# Shaping a nanobody against Darcynin

Our target was Darcynin, a bacterial protein, and the site was a patch of helices and neighbouring loops.

The target sequence, possibly a single domain: MSEPAPSQNITVFMLIKTTPAWLALPPKARFAFFDAHVRPLLAARPQVRLRYFDAEFYTARCTDVMMWETSDQSAYRAIVEELRETLFWDHYFQIVEIVPAVEDAYADHYDQDRIA

The starting nanobody: QVQLVESGGGLVQPGGSLRLSCAASGITLENSVPGWYRQAPGKQRELVARSITETRTNYADSVKGRFTISRDNDKSTVYLQMNSLKPEDTAVYYCNIKGLPPDTGEWTDSWGQGTQVTVSS

Predicted structure:
Amino acid sequence: MSEPAPSQNITVFMLIKTTPAWLALPPKARFAFFDAHVRPLLAARPQVRLRYFDAEFYTARCTDVMMWETSDQSAYRAIVEELRETLFWDHYFQIVEIVPAVEDAYADHYDQDRIA
Amino acid sequence: QVQLVESGGGLVQPGGSLRLSCAASGITLENSVPGWYRQAPGKQRELVARSITETRTNYADSVKGRFTISRDNDKSTVYLQMNSLKPEDTAVYYCNIKGLPPDTGEWTDSWGQGTQVTVSS
């Protein structure tokens, strides 16, 4: 039997911007929303990691950057599908841009040291 | 406290129509995801329709094209229009609202007591 194709490791940068609906919530309600509707999606699929960055100090284009990392793209898509069924998507946050990337693909192709 | 009161259930012939209403108090629909679920005897409760926002909705495959969820945020009321009803639609229908009441800062998951829909000749 042939071996399955290797999984691709991917990093997805999701640029998001808070909306007036989000800003109208008190901070306690904002954290409760993440605890109830975002963290469980990540806990169910630990093969997808998230790092969350504040960006509003450096650009007006977005307020936050979510960096998703995984080799299981179907798990990432499942998280996104569930997130789209919450008030996160296009109610509390505008999805400004989604930028997929592969870390150091050029160096890997030429079998050279990664830049970092 | 969030309270949900359903109305509009009843007995109807196959091919008929019903409109369910859910009056909500203690929560605003603008920060809520209202939905309708149903449970037939001996079966698990299943999603029928969800109104994520006023314009974004989700339906179970078995009801697409026949059922329509809608809401009136000003009246805090959620509706389910059920057309072309079939005997397999027979169930207790429950209103569910997941939301953030402004005073608590706590995400809530509230259910009505249910209304019976029976489709038979």

One side of the site offered nonpolar and aromatic surface, including target L25, F33, A36 and H37, and faced the binder's CDR3 loop. The other, target R84 to Y92, presented acidic E85 and exposed backbone, and met CDR1 and CDR2. Positions were numbered sequentially along each chain.

Every structure here was predicted, and every verdict on binding was computed from those models rather than measured. Each step was compared with the parent sequence, the best design up to that point.

## 1. Positions 52 and 100

We began with I to G at position 52 and L to T at position 100, and the modelled interface deteriorated sharply. Binder I52 had rested against target E85 and T86, and binder L100 against target L25. Both replacements removed nonpolar surface, a plausible cost, though the variant could not be placed reliably.

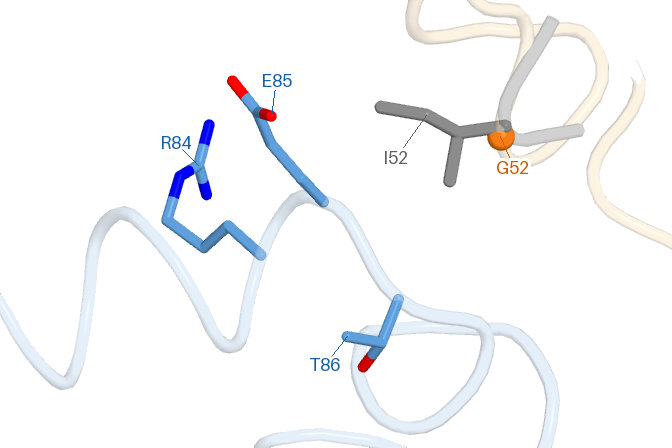
I to G at position 52, overlaid on the parent's pose, with the old side chain gray, the new residue orange and target R84, E85 and T86 blue. These views use one predicted model apiece and draw its polar contacts as dashes; a bond that most other predictions lack is treated as absent in the text.

## 2. Positions 31 and 104

N to V at position 31, with T to W at position 104, came out far behind in the prediction. Binder N31 had hydrogen-bonded to target Y92, which a valine side chain cannot do, while T104 had no lasting contact. Without a dependable pose, the lost bond and the added bulk both remained suspects.

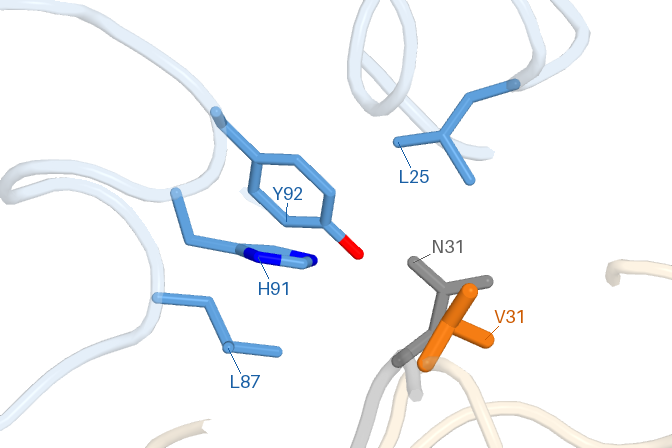
N to V at position 31, with target L25, L87, H91 and Y92.

## 3. Positions 56 and 105

For R to L at position 56 and G to F at position 105, the predicted effect was strongly negative. Binder R56 had hydrogen-bonded to the backbone of target R84, T86 and W89, whereas G105 only grazed the target. Leucine has no side-chain donors, which may be why no convincing complex emerged.

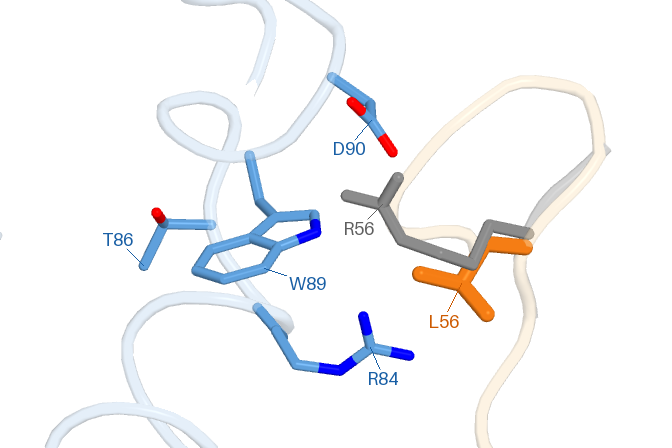
R to L at position 56, overlaid on the parent's pose, with target R84, T86, W89 and D90.

## 4. Position 107

A single replacement, W to F at position 107, was expected to give a weaker binder. The tryptophan had lain against target F33, A36 and H37 and hydrogen-bonded to H37. Phenylalanine is smaller and lacks the ring NH, a possible explanation, although its placement was uncertain.

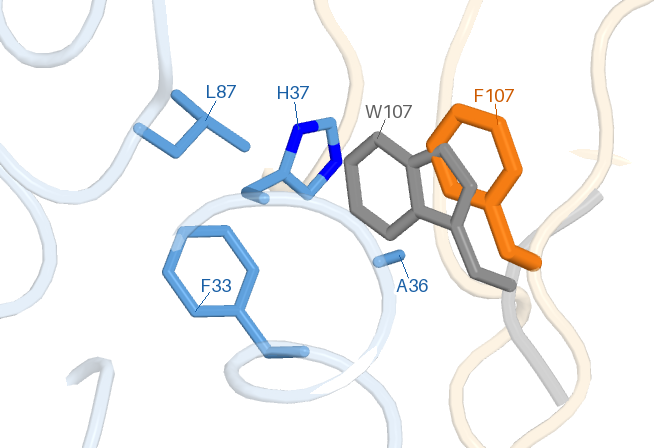
W to F at position 107, with target F33, A36, H37 and L87.

## 5. Positions 50 and 104

With R to H at position 50 and T to P at position 104, the design fell far behind in the prediction. Binder R50 had formed a salt bridge with target E85, which the shorter, mostly neutral histidine would struggle to keep. Position 104 had no steady contact, but proline might have distorted CDR3. No reliable pose was available to check.

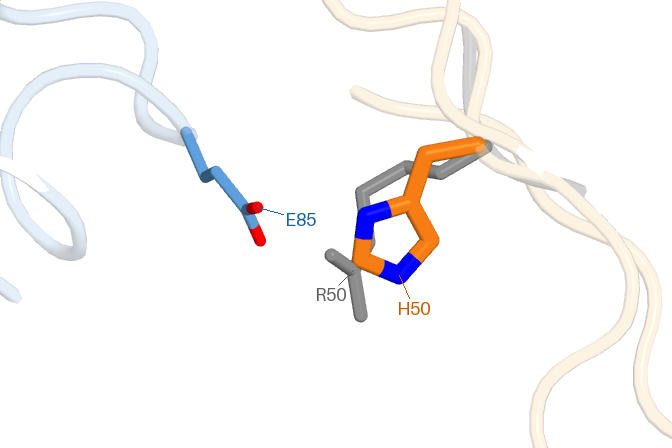
R to H at position 50, overlaid on the parent's pose, with target E85.

## 6. Positions 32 and 52

Next came S to H at position 32 and I to R at position 52, with a large negative predicted effect. Binder S32 had just brushed target L87, and I52 had sat against target E85 and T86. The larger side chains may have crowded this region, but the binding geometry was unresolved.

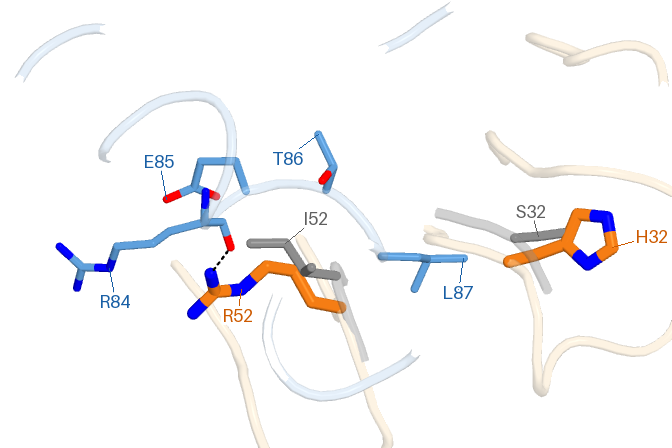
I to R at position 52 and S to H at position 32, with target R84 through L87.

## 7. Positions 58 and 105

With N to K at position 58 and G to L at position 105, the modelled interface improved. Binder N58 had hydrogen-bonded to target E85; lysine lay along that glutamate and formed a salt bridge. Binder G105 had skimmed target K28, A29 and A32, whereas leucine settled against target P26. Binder W107 also reached target L87.

Charge pairing and nonpolar contact could each have helped. Both replacements entered the parent sequence.

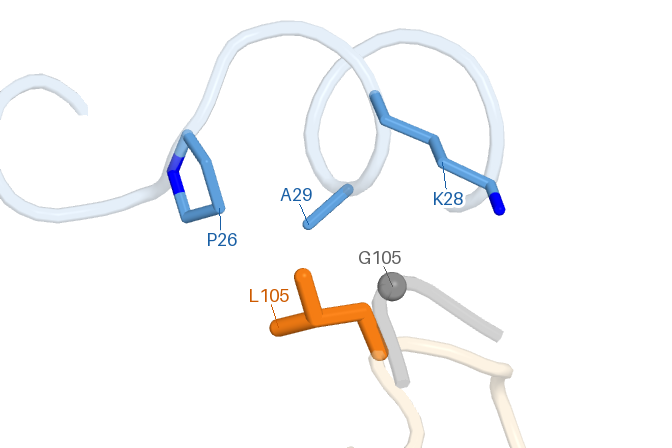
G to L at position 105, with target P26, K28 and A29.

## 8. Positions 32 and 52

S to L at position 32 and I to W at position 52 were expected to make a much weaker binder. The parent's contacts with target E85, T86 and L87 gave way to an uncertain pose. As in step 6, both side chains grew, again suggesting limited room.

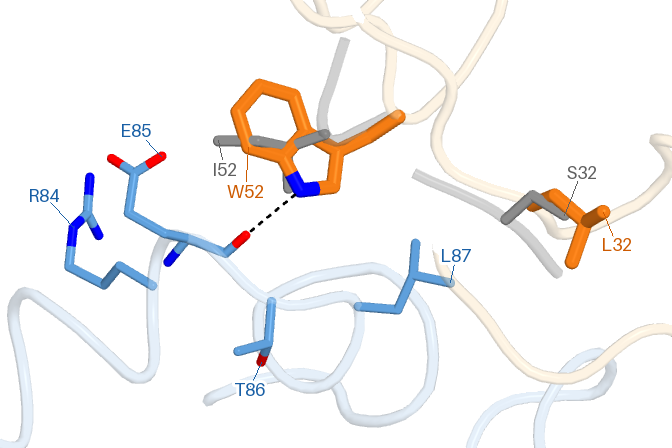
I to W at position 52 and S to L at position 32, with target R84 through L87.

## 9. Positions 30 and 56

After E to Y at position 30 and R to M at position 56, the modelled interface deteriorated badly. Binder E30 had bonded to target H91 through backbone, something tyrosine could in principle preserve. Methionine, however, could not reproduce the hydrogen bonds from R56 to the target backbone. That seemed the likelier cause, though the variant had no trustworthy pose.

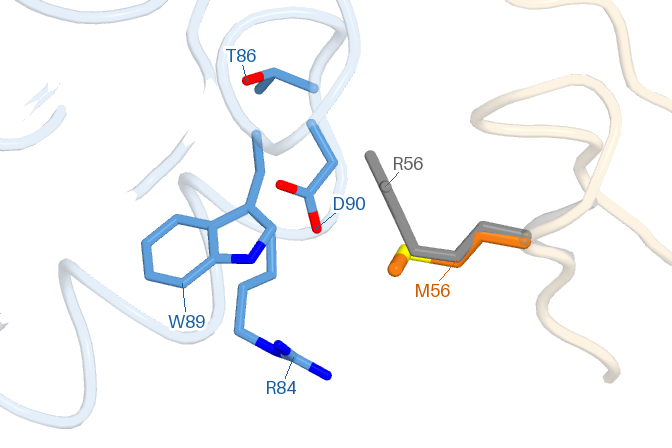
R to M at position 56, overlaid on the parent's pose, with target R84, T86, W89 and D90.

## 10. Position 107

W to F at position 107, now on the updated parent sequence, came out behind in the prediction. Phenylalanine kept contact with target F33, A36 and H37 and added A32, but lost L87. The smaller ring apparently spanned this surface less well.

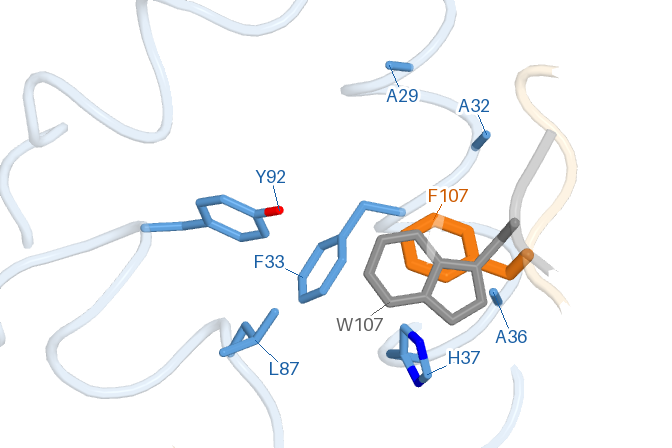
W to F at position 107, with target residues including A32, F33, A36, H37 and L87.

## 11. Positions 31 and 52

For N to H at position 31 and I to Y at position 52, the predicted effect was strongly negative. Histidine kept the hydrogen bond to target Y92 and added contact with A21 and L25. Tyrosine touched and hydrogen-bonded to target E85, but left T86.

Meanwhile, binder R56 lost its bond to the target T86 backbone and its contact with W89, and binder K58 no longer lay against target E85. The bulky tyrosine may have disturbed neighbours worth more than the new contacts.

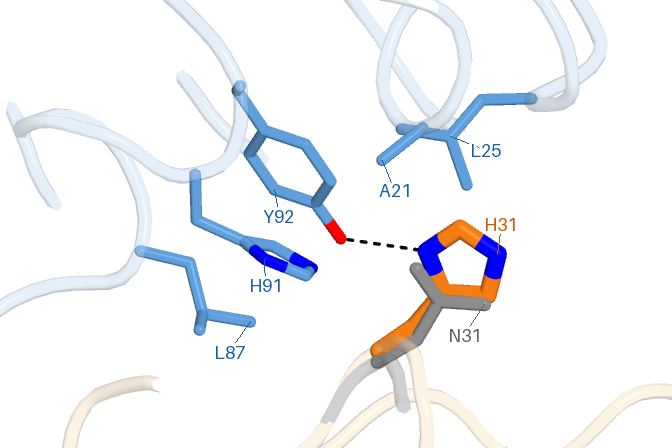
N to H at position 31, with target A21, L25, L87, H91 and Y92.

## 12. Position 101

P to D at position 101 came out ahead in the prediction and joined the parent sequence. Neither residue touched the target consistently, so direct contacts did not explain the gain. Binder W107 acquired a hydrogen bond to the target A29 backbone and let go of L87, hinting that CDR3 had settled differently.

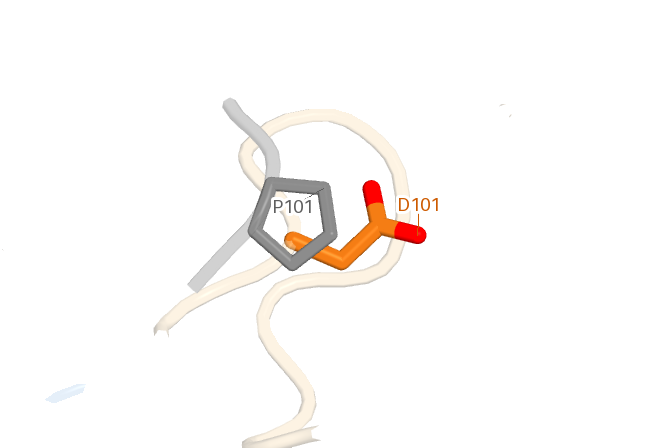
P to D at position 101, with no target residue near enough to draw.

## 13. Positions 52 and 56

I to N at position 52, with R to K at position 56, was expected to yield a far weaker binder. Asparagine still touched target E85, and binder W107 regained target L87. Lysine, though, kept only the backbone bond to target R84 and sat near that residue's like charge. Arginine's broad fan of donors probably mattered more than charge alone, although the asparagine may also have cost something.

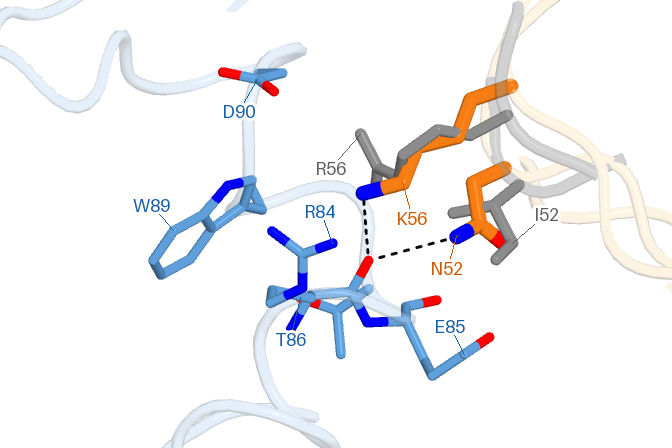
R to K at position 56 and I to N at position 52, with target R84, E85, T86, W89 and D90.

## 14. Positions 52 and 105

With I to L at position 52 and L to G at position 105, the modelled interface deteriorated greatly. Glycine gave up the contacts with target P26 and K28 and scarcely reached A32. Binder L52 still met target E85 and W107 regained target L87, but R56 lost its bond to the target T86 backbone. Lost packing, altered branching at position 52, or both could have been responsible.

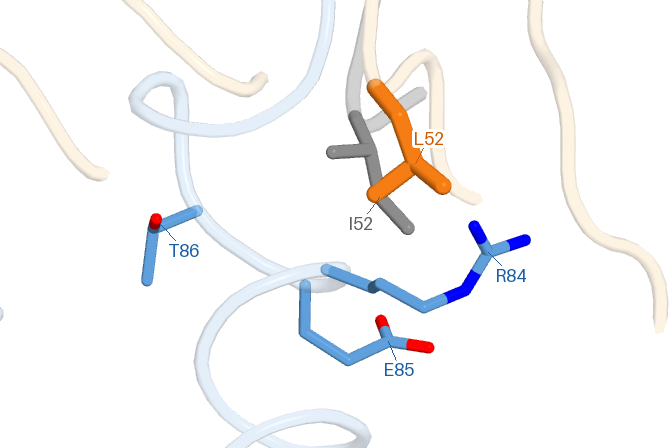
I to L at position 52, with target R84, E85 and T86.

## 15. Positions 98 and 107

K to N at position 98 together with W to F at position 107 had a positive predicted effect, and both were carried forward. Binder K98 had lacked a steady partner, whereas asparagine hydrogen-bonded to target H37. Phenylalanine stayed against target A32, F33 and H37, giving up A36, Y92 and the bond to A29. Binder I52 regained contact with target T86.

Phenylalanine alone had fallen behind twice, so N98 may have compensated by giving H37 a polar partner. But N98 was never tried alone, and the parent sequence had also changed.

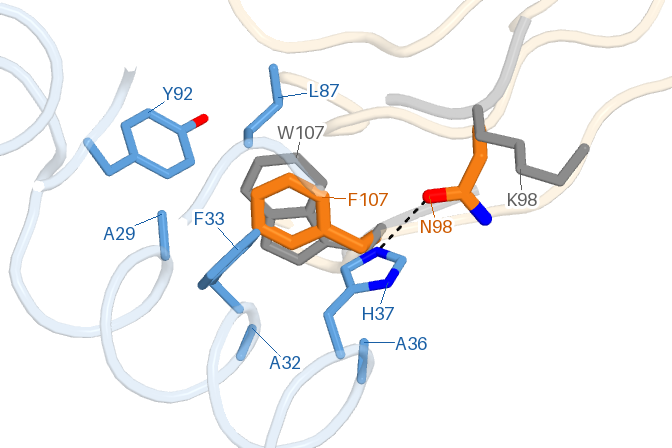
W to F at position 107 and K to N at position 98, with target residues including A32, F33 and H37.

## 16. Position 102

P to I at position 102 left the prediction about level, and the parent sequence was retained. Neither residue held a target contact. Binder R50 lost its hydrogen bond to the target E85 backbone, with little apparent consequence.

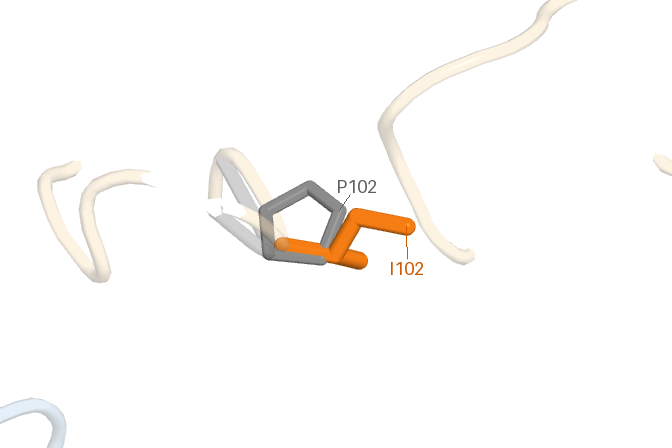
P to I at position 102, with no target residue near enough to draw.

## What the predictions favored

The best design came from step 15 and carried K58, N98, D101, L105 and F107. It finished far ahead of the start in the prediction, with a confidently modelled interface.

Its sequence: QVQLVESGGGLVQPGGSLRLSCAASGITLENSVPGWYRQAPGKQRELVARSITETRTKYADSVKGRFTISRDNDKSTVYLQMNSLKPEDTAVYYCNINGLDPDTLEFTDSWGQGTQVTVSS

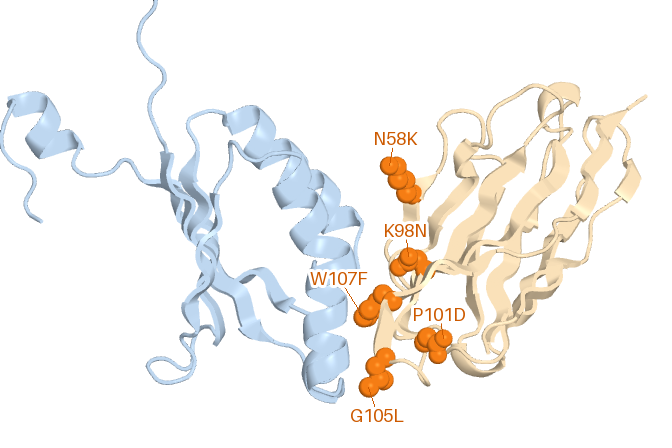
The final complex, with the target pale blue, the binder pale orange and side chains that differ from the start as orange spheres.

In CDR2, the predictions favored positive side chains at positions 50 and 58 to pair with target E85, arginine at 56 to hold the target backbone, and isoleucine at 52 against target E85 and T86. Binder E30, N31, V33 and T53 supported these through target L87, H91 and Y92.

In CDR3, they favored leucines at 100 and 105 against target P26, K28 and A29, and an aromatic ring at 107 against target F33 and H37. Phenylalanine there came out ahead only alongside asparagine at 98. Aspartate was preferred to proline at 101, apparently indirectly.

They argued against giving up either arginine, enlarging positions 32 and 52 together, or exchanging I52 even for leucine, although each of those warnings rested on paired replacements.